The chosen site on the YCII-related domain-containing protein from Pseudomonadota posed a problem of mixed chemistry. Acidic and basic side chains lay among scattered nonpolar groups and exposed loop backbone, and a binder had to cover the nonpolar surface while compensating polar groups for the water they lost. A script introduced substitutions into a nanobody, and each design was compared with the running best. All structures and binding outcomes described here were computed, and none was measured.

The target sequence was: MPWMVETYDKFDCAELRNRIRPAHLDYLEAHKGILLACGAKIDDEGKTASGGLYLLDLETREDAQSFIEQDPFYQEGLFARVFVTRWRKAYLNGFNTLNED

The starting nanobody, numbered sequentially rather than by an antibody scheme, was: QVQLAESGGGLVQAGGSLRLSCAASGRPLSSFDMGWFRQAPGKERDFVAGIRSADGKLYYADSVKGRFTITRDNYKNTLYLQMDSLKPEDTAVYYCKGLRYDIWTGDIYTVWGQGTLVTVSS

Predicted complex (target, then binder):
């Protein structure tokens, strides 16, 4: 049963984000097998990030919480808030997935 | 290229109110993370309040929560800070800041206003 993690960056942390981003990307690559989707929430011009959205193929809330707590962004204090929510697939990559749960 | 000009500072009694304005020219404020910062004499510049461009979410320093309100008027291209229940410790030069960065290249663009003095007398 998938889990959605939504994060919100602390205000005025662009330089911190830049510094940690390489380690964050390495972390995502190492765990790509459980990432249904992952990306940054950005402004309408496609530039400035406000946080992230992660759709995780993990069994429990505790697993999802542990995943985000091990993210270098979390470890270095980038996030002001983190929300972990159970998520049901309906469509993924253009395919109807309602019958897979 | 964006320029920021603050106004609305002055002398006020403790418990009083002021409204600061930050007029922007050159680019829409909505394309920037916008914030208010303040610097008391002999101290570092501290975050006061901010509004995120991407989602409009508001941020406040703990010391001002419930007393200050940040708003943005996209039509007038102006950022506001309503300051209520003012205390002597709010005395500072208040600065408006715009920040924009490119998540793809890592480029950061920052602009500051020149500041407006707020003095809160006891």
């Amino acid at each position: 049963m998938p889990w959605m993690v939504e994060t919100y960056d602390k205000f005025d942390c662009a330089e911190l984000r830049n510094r940690i981003r390489p380690a964050h990307l390495d972390y995502l690559e190492a765990h790509k097998g459980i990432l249904l989707a992952c990306g940054a929430k950005i402004d309408d011009e496609g530039k400035t990030a406000s946080g992230g959205l992660y759709l995780l193929d993990l069994e429990t809330r505790e697993d999802a919480q542990s995943f985000i707590e091990q993210d270098p962004f979390y470890q270095e204090g980038l996030f002001a808030r983190v929300f972990v929510t159970r998520w049901r697939k309906a469509y993924l990559n253009g395919f109807n997935t309602l019958n897979e749960d | 290229q964006v320029q920021l000009a603050e106004s609305g500072g002055g002398l006020v009694q403790a418990g009083g109110s002021l409204r600061l304005s930050c007029a922007a020219s050159g680019r829409p404020l909505s394309s920037f993370d916008m914030g208010w910062f303040r610097q008391a004499p002999g101290k570092e510049r501290d975050f006061v309040a901010g509004i995120r461009s991407a989602d409009g979410k508001l941020y406040y320093a703990d010391s001002v929560k419930g007393r200050f309100t940040i708003t943005r008027d996209n039509y007038k291209n102006t950022l506001y800070l309503q300051m209520d229940s003012l205390k002597p410790e709010d005395t500072a030069v208040y600065y408006c800041k715009g920040l924009r960065y490119d998540i793809w290249t890592g480029d950061i663009y920052t602009v500051w206003g020149q500041g407006t003095l707020v003095t809160v007398s006891s």

In the starting model, binder Asp33, Phe47, Arg52 and Tyr59 surrounded target Phe11, and binder Lys97 paired with target Asp12. CDR3, the third binding loop, spanned the target helix bearing Ala14 and the target loop bearing Lys47 and Thr48.

The first design was D55Q/R100S/Y101Q. Binder Asp55 in CDR2 had grazed target Tyr8 and Ser50. In CDR3, Arg100 had formed a salt bridge with target Glu45, and Tyr101 had rested against target Ala14 and Thr48. The calculation disfavored the combination. It gave no reliable pose, so the contacts could not identify the cause.

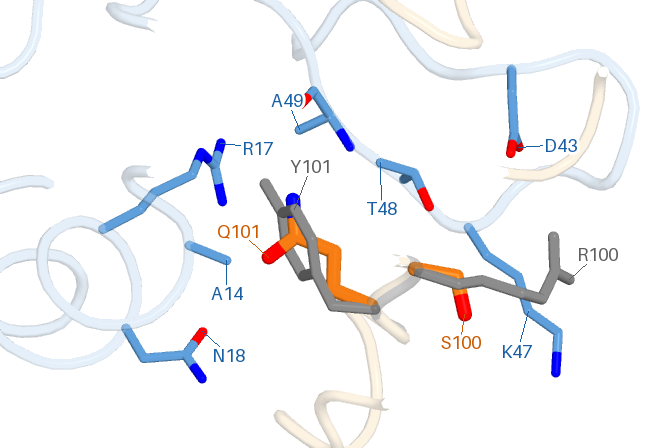
Y101Q and R100S are shown near target Ala14, Asn18 and Thr48, with old side chains gray, new ones orange and target residues blue. Dashes in these pictures mark polar contacts in a single prediction; the text goes by what most predictions agree on, which may be fewer bonds.

D55Q/Y101Q replaced the same aspartate and tyrosine while retaining binder Arg100. The modelled interaction was essentially unchanged. Binder Gln101 preserved the backbone hydrogen bonding to target Thr48 and added a bond to target Asn18. The comparison implicated R100S in the preceding loss, at least in that combination.

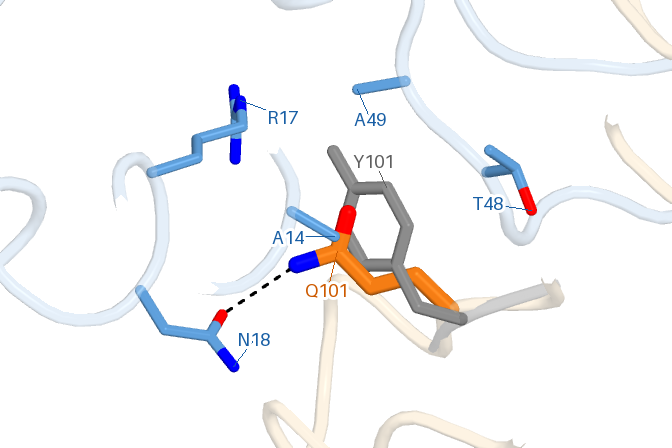
Y101Q is shown beside target Ala14, Asn18 and Thr48.

S53R/A54V enlarged neighboring CDR2 residues. Ser53 had lightly touched target Asp43 and Thr48, while Ala54 had sat against that same aspartate. By the model, this design was less likely to bind, and it could not be placed with confidence. The turn may have lacked room for bulkier side chains.

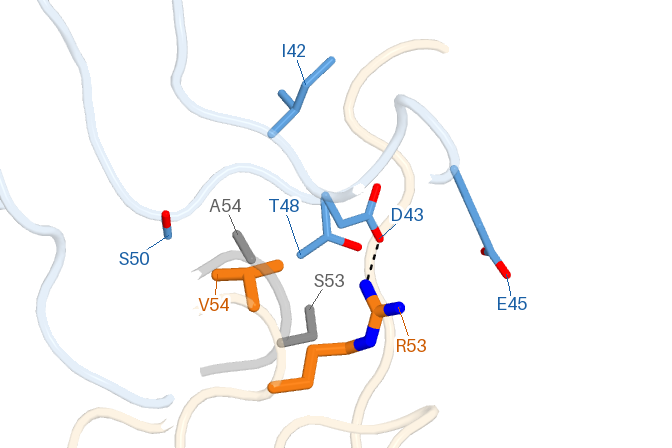
S53R and A54V appear with target Ile42, Asp43 and Glu45.

D33I/I51S altered CDR1 Asp33, which had lain against target Phe11, and CDR2 Ile51, which had scarcely reached it. The modelled interaction became weaker, with no dependable pose. Position 51 usually faces into a nanobody's fold, so serine may have loosened the loop's support, although its effect was not isolated.

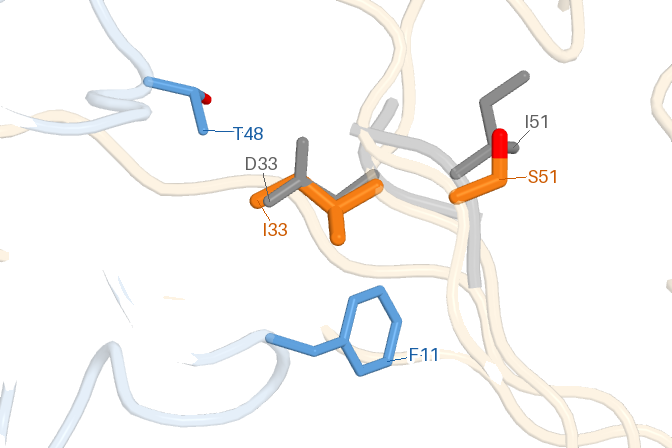
D33I and I51S are drawn with target Phe11 and Thr48.

S31N changed a CDR1 serine that had only brushed target Glu45. The calculation showed no preference, and the starting sequence remained the running best. Binder Asn31 hydrogen-bonded to the glutamate, but an exposed bond may gain little over the bonds to water that it replaces.

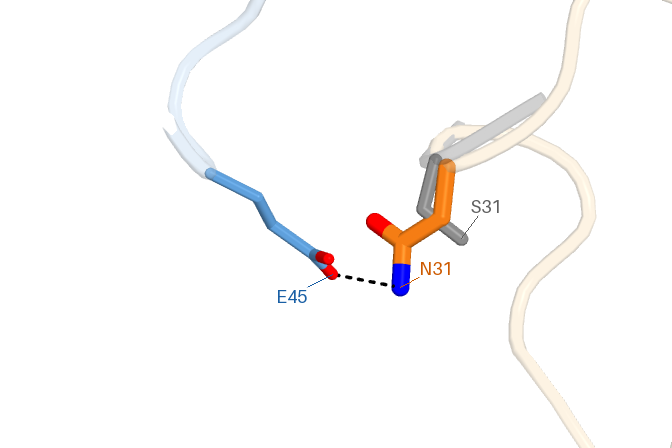
S31N is shown opposite target Glu45.

R27S/S53D replaced CDR1 Arg27, at the fringe of target Glu45, and CDR2 Ser53, near target Asp43 and Thr48. The pair was disfavored by the calculation and yielded no trustworthy pose. Removing a positive charge and adding a negative one plausibly made the binder a poorer match for this acidic loop.

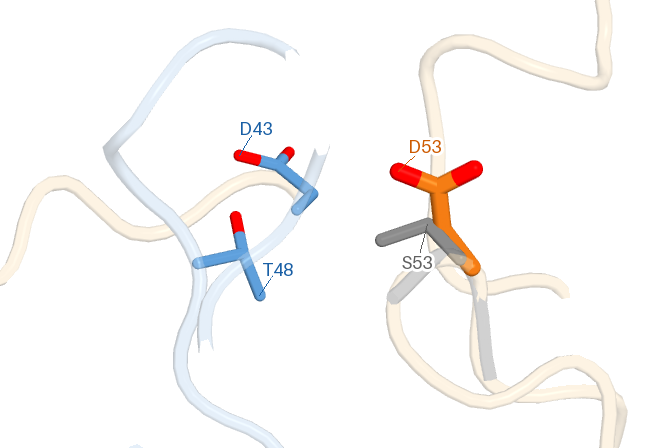
S53D appears beside target Asp43 and Thr48.

K57I/R100S/Y101Q changed CDR2 Lys57, which had leaned on target Tyr8, together with the CDR3 arginine paired with target Glu45 and the tyrosine covering target Ala14 and Thr48. The modelled interaction grew stronger, and this design became the running best. Binder Ile57 kept the contact with target Tyr8, while binder Gln101 hydrogen-bonded to target Asn18 and the Ala14 backbone. Salt bridges from binder positions 100 and 102 disappeared, but binder Ser31 and Ser53 bonded to target Glu45 and Asp43, respectively. Since the same CDR3 substitutions had been disfavored alongside D55Q, a nonpolar side chain against the aromatic ring was the likeliest source of the gain.

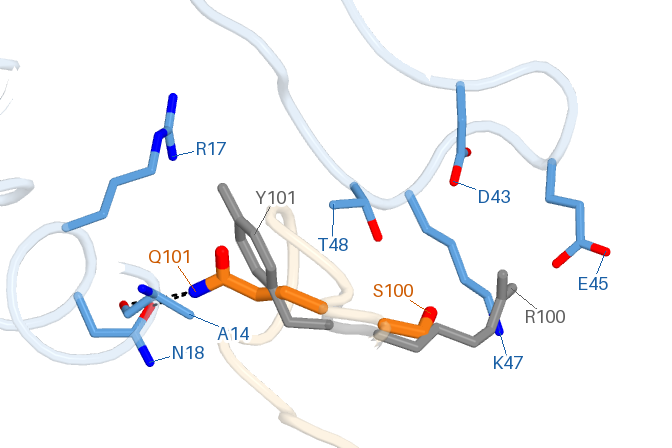
Y101Q and R100S are drawn among target Ala14, Asn18, Glu45 and Thr48.

M34G/K97R altered CDR1 Met34, marginally in contact with target Phe11, and CDR3 Lys97, the partner of target Asp12. The model judged binding about equally likely, and neither substitution was kept. Binder Arg97 maintained the salt bridge, suggesting that either cation could serve.

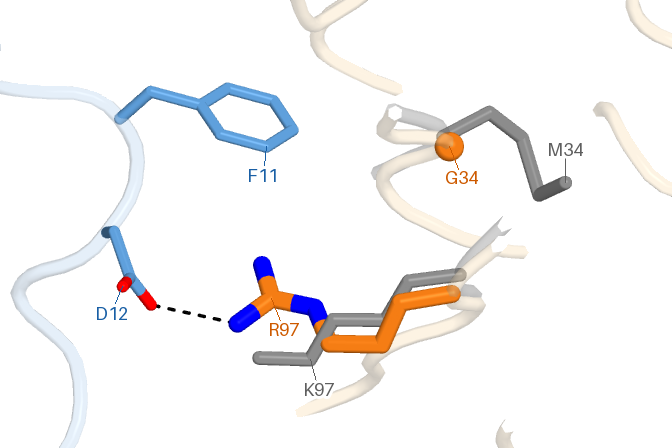
K97R and M34G are shown with target Phe11 and Asp12.

L99N replaced a CDR3 leucine that had packed against target Ala14. This weakened the modelled interaction. Binder Asn99 hardly reached the alanine, probably because a polar amide was a poor substitute for leucine in covering a methyl group.

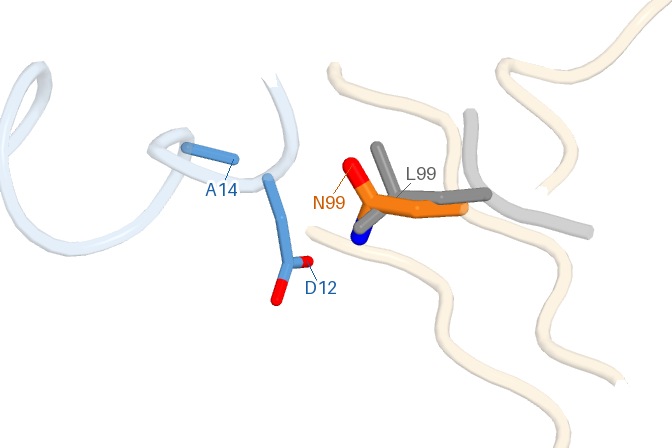
L99N appears near target Asp12 and Ala14.

I103F/I108L reshaped nonpolar residues in CDR3. Ile103 had nestled among target Ile42, Lys47, Thr48 and Ala49, and Ile108 had covered target Ala14 and Glu15. The calculation strongly disfavored the result. Binder Phe103 reached target Ala40 but left Thr48, while binder Leu108 and Gln101 both lost their packing against target Ala14. Either new shape could have shifted the loop on the helix.

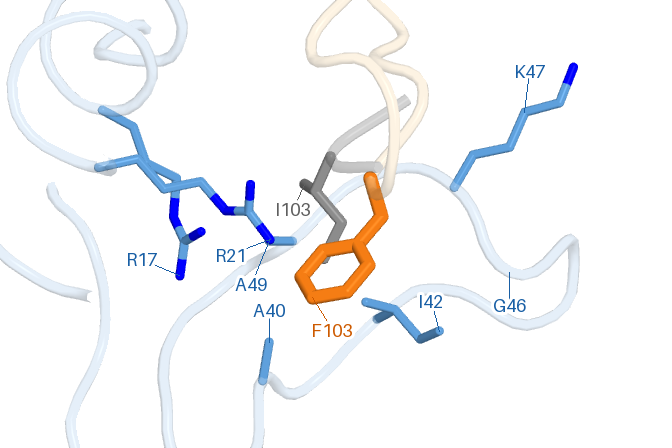
I103F is shown among target Arg17, Ala40, Ile42, Lys47 and Ala49.

S31F/D55E replaced binder Ser31 and Asp55, which by then hydrogen-bonded to target Glu45 and Ser50, respectively. The design was more likely to bind, by the model, and became the running best. Binder Phe31 lay against target Glu45. The longer binder Glu55 kept the bond to target Ser50 and formed a salt bridge with target Lys41, although it also approached the like-charged target Glu6. Added ring surface, longer reach or both may have contributed.

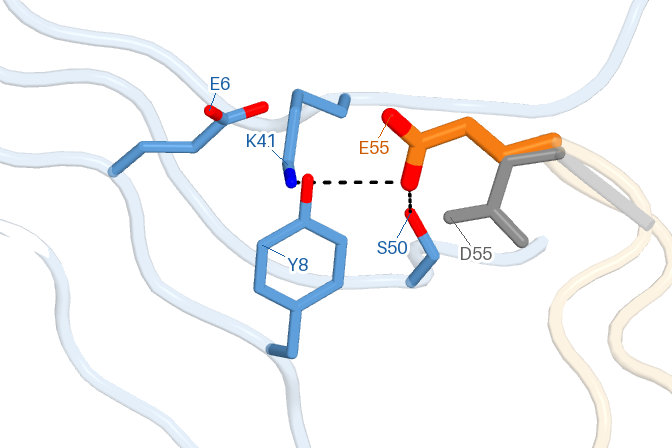
D55E is drawn with target Glu6, Tyr8, Lys41 and Ser50.

G50D/Y59W/I108L involved CDR2 and CDR3. Binder Gly50 had bordered target Phe11, binder Tyr59 had contacted target Lys10 and Phe11 and bonded to the Asp9 backbone, and binder Ile108 had covered target Ala14 and Glu15. The modelled interaction became much weaker, and no credible pose emerged. Charge and bulk may have crowded the space for target Phe11, though I108L had also appeared in an earlier large loss.

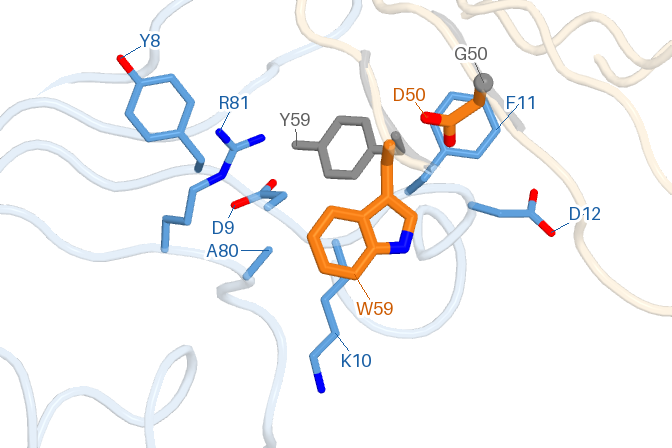
Y59W and G50D are overlaid on the earlier design's pose near target Asp9, Lys10 and Phe11.

I57N/D102N/I103L changed binder Ile57, on target Tyr8; binder Asp102, just within reach of target Lys47; and binder Ile103, against target Ile42, Lys47 and Ala49. By the model, binding was far less likely. Binder Asn57 and Asn102 made much the same contacts as their predecessors, but Leu103 lost both the packing against target Ile42 and the backbone bond to target Lys47. This pointed to isoleucine's shape, without excluding a cost from polarity at binder position 57.

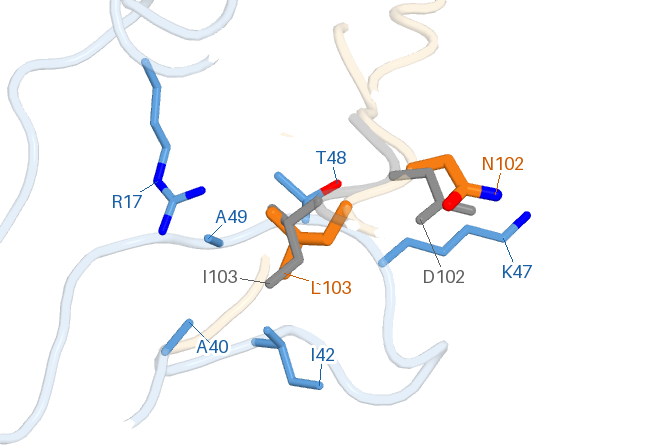
I103L and D102N appear with target Ile42, Lys47 and Ala49.

E55Q neutralized the CDR2 glutamate that had engaged target Lys41 and Ser50 close to target Glu6. The calculation favored it, making this design the running best. Binder Gln55 hydrogen-bonded to both the lysine and the serine. The amide apparently preserved the reach while relieving repulsion from target Glu6, a benefit that seemed to outweigh the lost salt bridge.

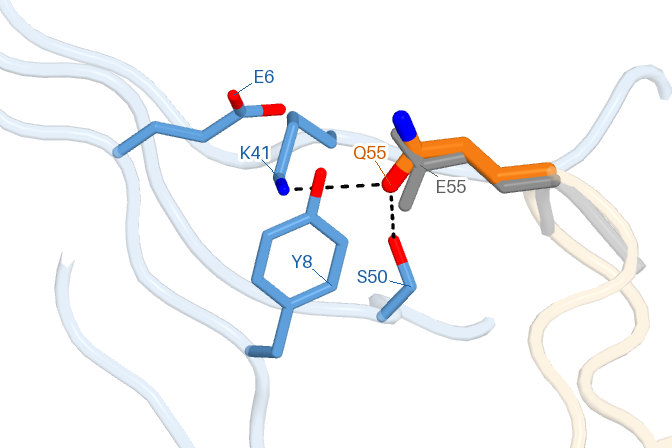
E55Q is shown among target Glu6, Lys41 and Ser50.

F31H/Q55N exchanged the CDR1 ring lying on target Glu45 and shortened the CDR2 amide bonded to target Lys41 and Ser50. A weaker modelled interaction resulted. Binder His31 added a hydrogen bond to the glutamate, whereas binder Asn55 held the serine but lost the lysine. Insufficient reach was a plausible cause, though the substitutions were not tested separately.

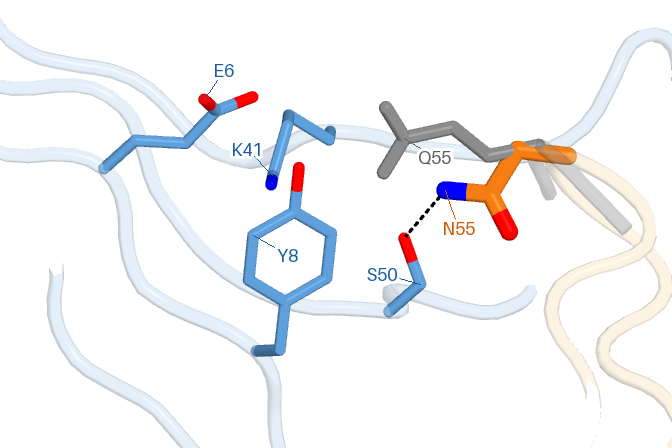
Q55N is drawn near target Glu6, Lys41 and Ser50.

S53R/I108V replaced CDR2 Ser53, now hydrogen-bonded to target Asp43, and CDR3 Ile108, still against target Ala14 and Glu15. This design was heavily disfavored by the calculation. Binder Arg53 formed salt bridges with target Asp43 and Glu45, and binder Val108 kept its neighbors. However, packing was lost between binder Phe31, Arg52 and Ala54 and target Glu45, Phe11 and Ile42, respectively. Accommodating arginine may have displaced these residues, although the smaller valine could also have contributed.

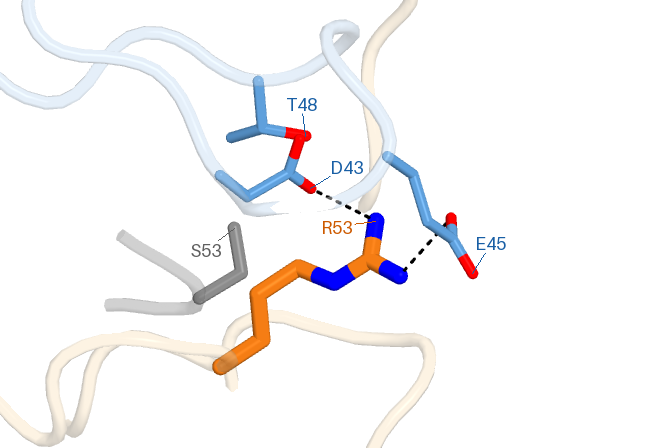
S53R appears with target Asp43, Glu45 and Thr48.

The best design overall was the one produced by E55Q. It carried S31F/D55Q/K57I/R100S/Y101Q relative to the start, was far more likely to bind by the model, and had a confidently predicted interface.

Its sequence was: QVQLAESGGGLVQAGGSLRLSCAASGRPLSFFDMGWFRQAPGKERDFVAGIRSAQGILYYADSVKGRFTITRDNYKNTLYLQMDSLKPEDTAVYYCKGLSQDIWTGDIYTVWGQGTLVTVSS

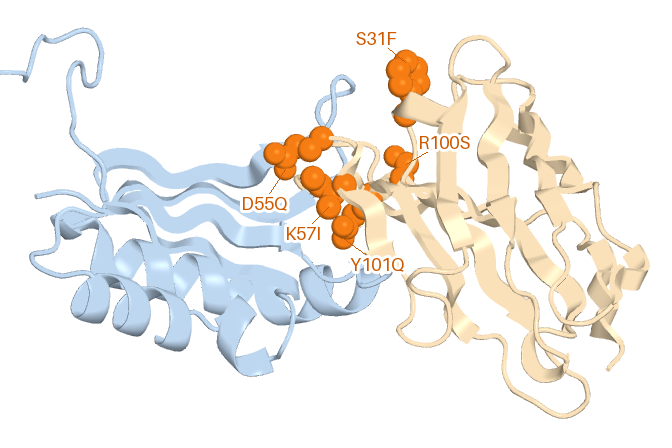
The whole final complex is shown with the target pale blue, the binder pale orange and side chains that differ from the start as orange spheres.

Taken together, the predictions favored a binder that enclosed target Phe11 with Asp33, Phe47, Arg52 and Tyr59 and offered target Asp12 a cation at position 97. In CDR3, they favored retaining nonpolar Leu99 and Ile108 over target Ala14 and Ile103 against target Ile42, with the backbone of binder residue 101 bonded to target Thr48. In CDR2, the preferred combination was small residues at 53 and 54, a long neutral amide at 55 to reach target Lys41 and Ser50, and a nonpolar residue at 57 against target Tyr8. Phenylalanine at binder position 31 accompanied a gain, but only the preferences at 55 and 99 were isolated by single substitutions. The predictions disfavored a polar amide at binder position 99, along with designs that placed charge or bulk at 50 or 53 or reshaped the isoleucines at 103 and 108. Despite the site's many charges, close fit appeared to matter more to the model than added salt bridges.